The target was a thioredoxin from Burkholderiales.

Target sequence: MAPLLVACLCAQWCGICRDWRAGFDALAAQLPPNVAVRWAWIDVEDCADALGDFEPPNFPVLAVQRGGDLLYCAPLPQQPALWLRVLTELARVDGAAARQLAQQAAKAGLPDLRSLI

Starting nanobody, numbered sequentially along the chain: QVQLQESGGGLVQPGGSLRLSCAASGFRIRLFGISWVRQAPGEGREWVSSIIGFEDDTYYADSVKGRFTIARDNVKNTLYLLMDSLKSDDTAVYYCARTSKGSQLDSWGQGTQVTVSS

All structures and effects on binding were predicted by computation, and none was measured.

The first mutant carried G53A in CDR2, where the glycine grazed target Trp13. It ranked far worse than the starting design, which remained the incumbent. No reliable binding pose emerged, possibly because the loop had no room for a methyl group or needed a backbone shape that glycine adopts most easily.

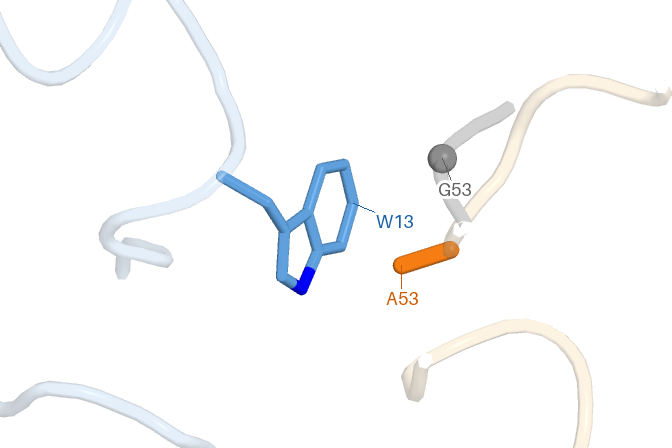
G53A beside target Trp13, with the old side chain in gray, the new in orange and the target in blue. Here and below, any dashes link polar atoms that lie close in one sampled model; the text counts only contacts that most of the models share.

G26L was paired with F54L. In CDR1, Gly26 brushed target Gly52, while in CDR2, binder Phe54 lay against target loop residues Trp13, Asn58 and Phe59. Predicted affinity decreased. Leu26 stayed peripheral, Leu54 kept only Trp13, and binder Lys101 lost its salt bridge to target Asp43. Losing the broad aromatic face was a plausible cause, although the edits were not separated.

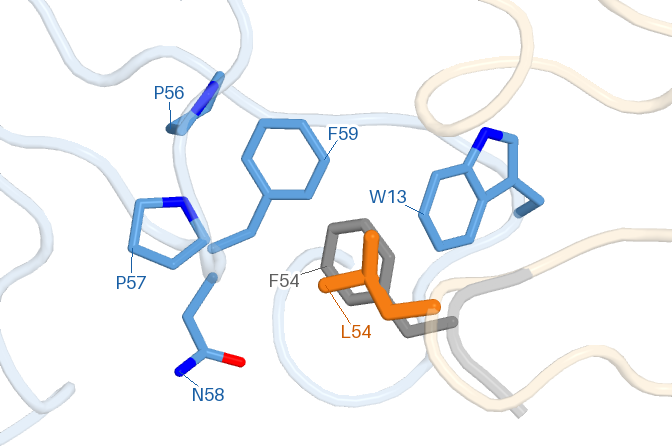
F54L with target Trp13 and Pro56 to Phe59.

F54I alone replaced the same ring beside target Trp13, Asn58 and Phe59. The calculation strongly disfavored it and could not place the binder with confidence. Hydrophobicity was apparently insufficient here, since a β-branched side chain cannot reproduce a flat ring.

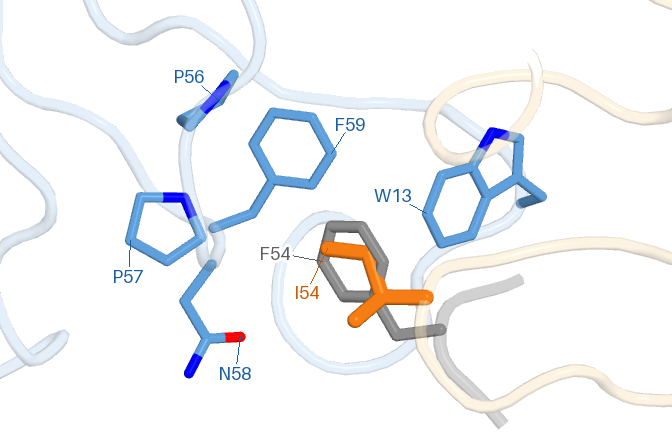
F54I with target Trp13 and Pro56 to Phe59.

I34M in CDR1 and G102R in CDR3 changed residues with no stable target contact. The mutant scored about level with the incumbent and was not retained. Neither new side chain engaged the target, which probably explained the indifference, though binder Phe54 gained contact with target Pro57.

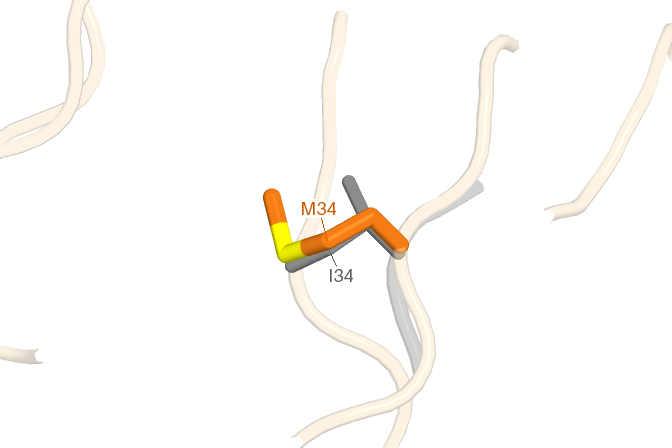
I34M, with no target residue near enough to draw.

L31F was combined with S100R. Leu31 in CDR1 rested on target Pro56 and hydrogen-bonded through its backbone to target Trp13, while Ser100 in CDR3 just reached target Glu45. Predicted binding was far weaker, with no dependable pose. A ring at position 31 might have crowded the interface, but this pair alone could not assign the cause.

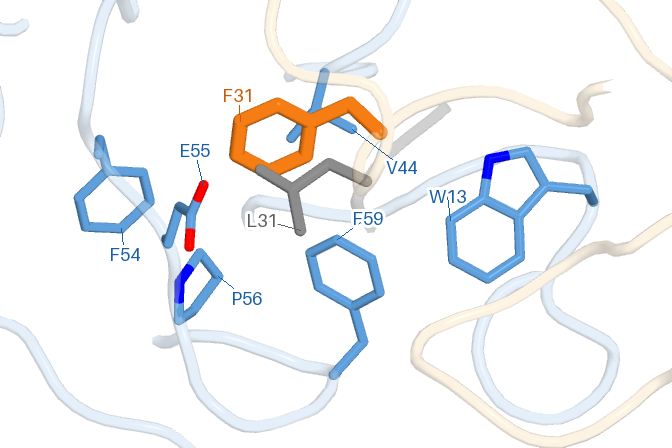
L31F among target Trp13, Val44, Phe54, Glu55, Pro56 and Phe59.

S100R was then paired with D106T, replacing the serine near target Glu45 and a CDR3 aspartate with no lasting contact. This mutant scored above the incumbent and replaced it. Arg100 formed a salt bridge with target Asp46 and a hydrogen bond to the Glu45 backbone, and binder Val2 met target Asp49. Thr106 made no steady contact. A long, positive side chain seemed to suit this acidic helix, making L31F the likelier liability in the preceding mutant.

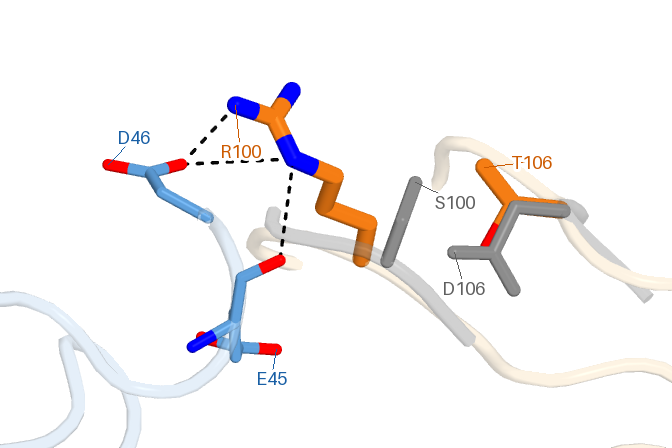
S100R and D106T with target Glu45 and Asp46.

F32K and K101R both altered residues facing that helix. Phe32 in CDR1 covered target Val44, Glu45 and Ala48. Lys101 in CDR3 formed salt bridges with target Asp43 and Asp46, and its backbone bonded to Glu45. Predicted affinity decreased sharply, and the pose became uncertain. Placing a charge against the nonpolar Val44 and Ala48 may have been costly, as may the bulkier head group at 101.

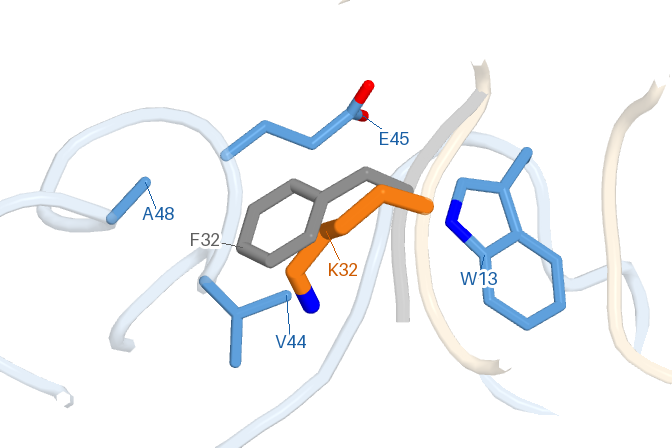
F32K, laid onto the earlier design's pose, with target Trp13, Val44, Glu45 and Ala48.

R28N and K101Q neutralized two positive residues. Arg28 in CDR1 lay along target Asp53 and formed a salt bridge with Glu55, while Lys101 paired with target Asp43 and Asp46. The mutant ranked far worse and yielded no trustworthy pose. Amides cannot form salt bridges, so attraction to either or both acidic patches presumably suffered.

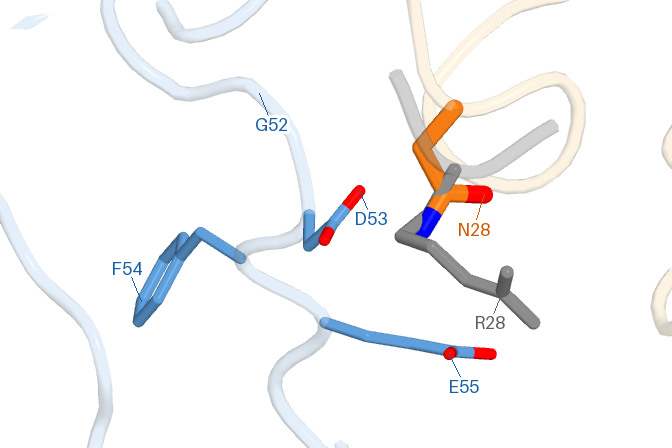
R28N with target Gly52 to Glu55.

S103K and Q104E introduced opposite charges at adjacent CDR3 positions that lacked steady target contact. The calculation favored the pair, and both edits were carried forward. Neither new residue engaged the target, so the contacts did not explain the gain.

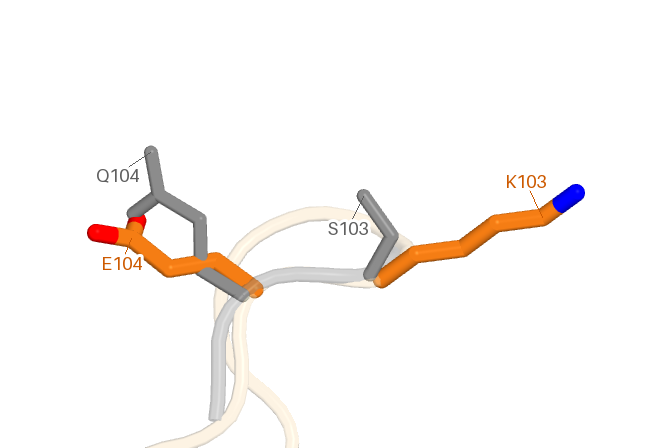
S103K and Q104E, with no target residue close enough to show.

R28K and I52F changed the arginine at target Asp53 and Glu55 and a CDR2 isoleucine resting on target Trp13. Predicted binding was much weaker. Lys28 still touched both acids but formed no salt bridge, Phe52 stayed on Trp13, and binder Arg30 lost contact with Glu55. Arginine's reach and geometry may have mattered beyond its charge, though added bulk at 52 could also have contributed.

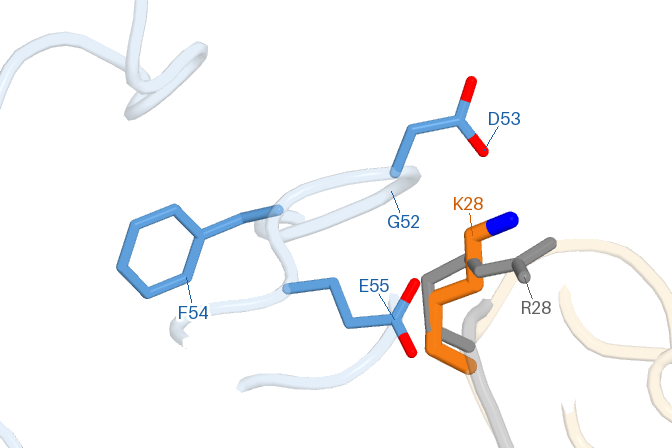
R28K with target Gly52 to Glu55.

R28Y changed only the arginine paired with target Glu55. It scored far below the incumbent. Tyr28 lay against target Asp53, Phe54 and Glu55, but the salt bridge was gone and binder Arg30 again lost Glu55. Extra packing apparently could not replace the ion pair, consistent with both earlier edits at this position.

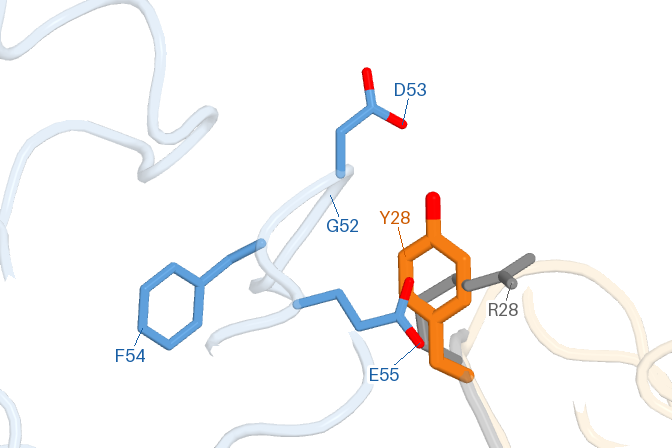
R28Y with target Gly52 to Glu55.

I52W and F54Y enlarged two CDR2 residues on target Trp13, the second of which also contacted target Pro57, Asn58 and Phe59. The pair was heavily disfavored. Both rings retained Trp13, and Tyr54 hydrogen-bonded to the target Pro56 backbone while leaving Asn58. Binder Arg30 gained a salt bridge with target Glu55 but lost its hydrogen bonds to the Pro56 and Pro57 backbone, and binder Leu31 exchanged Pro56 for Phe59. The larger rings seemed to disturb CDR1's hold on this loop at a cost exceeding the new bonds.

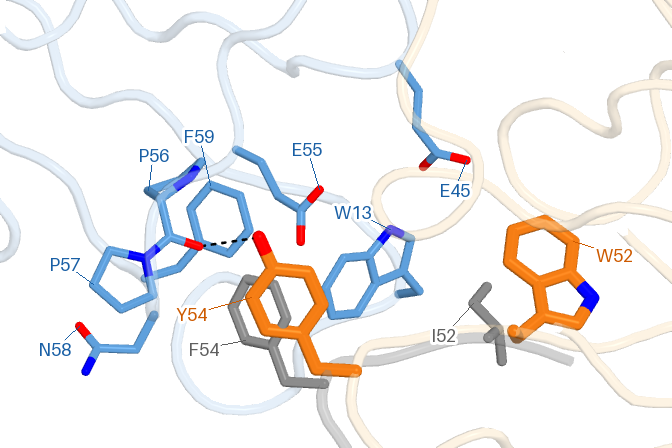
F54Y and I52W with target Trp13, Glu45 and Glu55 to Phe59.

R100S restored serine where arginine lay on target Glu45 and paired with Asp46. Predicted affinity decreased. Ser100 only skimmed Glu45, and binder Phe32 lost target Val44. This single edit showed that Arg100 itself contributed, probably through its salt bridge.

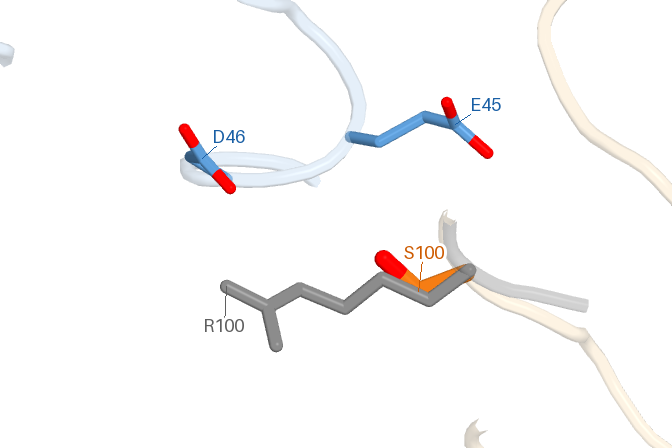
R100S with target Glu45 and Asp46.

F32Y and I52L altered the ring on target Val44, Glu45 and Ala48 and the isoleucine on target Trp13. Predicted binding was essentially unchanged, and the incumbent stood. Both new residues kept those partners, while binder Arg98 gained a hydrogen bond to the Glu45 backbone. Preserving approximate size and chemical class likely accounted for the tolerance.

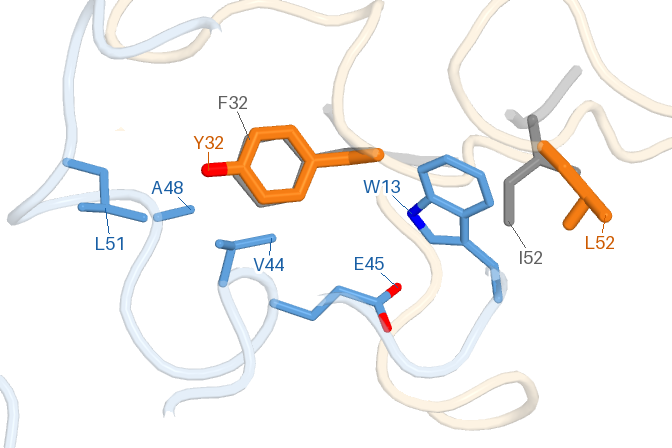
F32Y and I52L with target Trp13, Val44, Glu45, Ala48 and Leu51.

L31Y came with R100K. Leu31 contacted target Trp13, Glu55 and Pro56, and Arg100 engaged target Glu45 and Asp46. The mutant ranked far worse, and no convincing pose was found. As with L31F, a ring at 31 may have fitted poorly, but the shorter lysine at 100 could have shared responsibility.

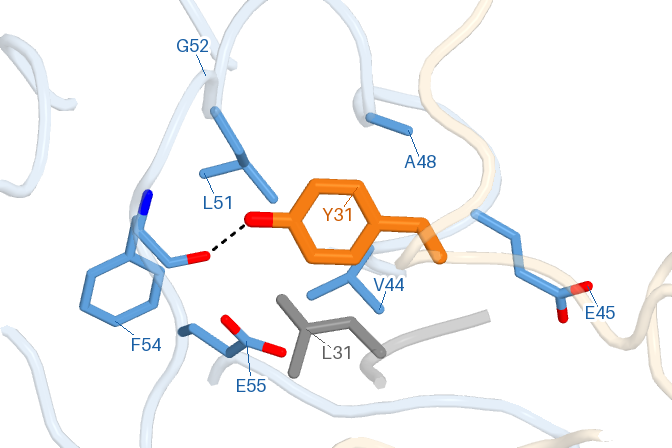
L31Y with target Val44, Glu45, Ala48, Leu51, Gly52, Phe54 and Glu55.

T99N changed a CDR3 residue in glancing contact with target Glu45. Predicted affinity increased, and the mutant became the incumbent. Asn99 remained equally marginal, but neighboring Arg98 gained a hydrogen bond to the Glu45 backbone and contact with target Ala48. The benefit was probably indirect, with removal of the β-branched threonine letting the loop settle against the helix.

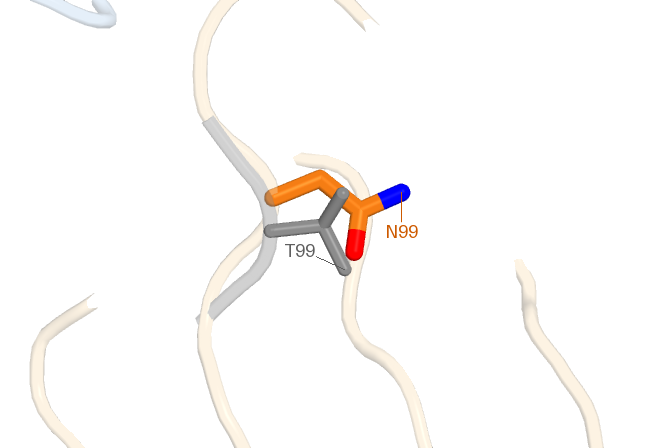
T99N, with no target residue within drawing range.

The best design combined T99N, S100R, S103K, Q104E and D106T. It ranked far better than the start and had a confidently predicted interface.

Final sequence: QVQLQESGGGLVQPGGSLRLSCAASGFRIRLFGISWVRQAPGEGREWVSSIIGFEDDTYYADSVKGRFTIARDNVKNTLYLLMDSLKSDDTAVYYCARNRKGKELTSWGQGTQVTVSS

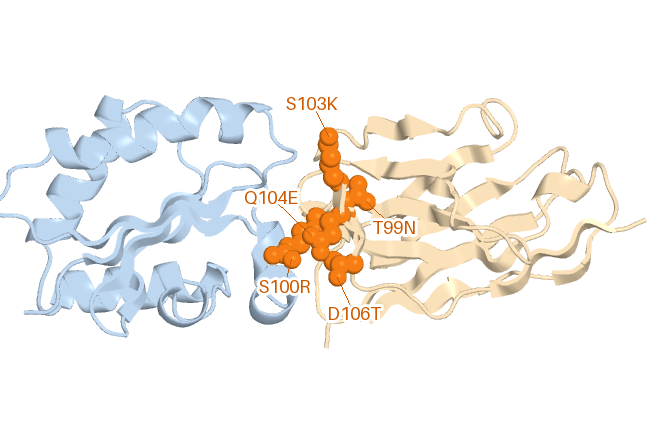
The final complex, with the target in pale blue, the binder in pale orange and side chains differing from the start as orange spheres.

Overall, the predictions favored positive side chains at two acidic regions of the target. Around the helix, binder Arg100 and Lys101 paired with target Asp46, Arg98 bonded to the target Glu45 backbone, and framework Val2 met target Ala48 and Asp49. At the loop, binder Arg28 paired with target Glu55, while Arg30 held the backbone of target Pro56 and Pro57. Asn99 and the Lys103 and Glu104 pair were also favored despite little or no direct contact.

The preferred nonpolar residues were closely sized: phenylalanine at binder position 54 and isoleucine or leucine at 52 against target Trp13, glycine at 53, leucine at 31 against target Pro56, and phenylalanine or tyrosine at 32 on the helix. Single edits argued against alanine at 53, isoleucine at 54, tyrosine at 28 and serine at 100. Paired edits argued, less conclusively, against rings at 31 or 52, lysine at 32, and the other replacements tried for binder Arg28, Phe54, Arg100 and Lys101, even those that conserved charge.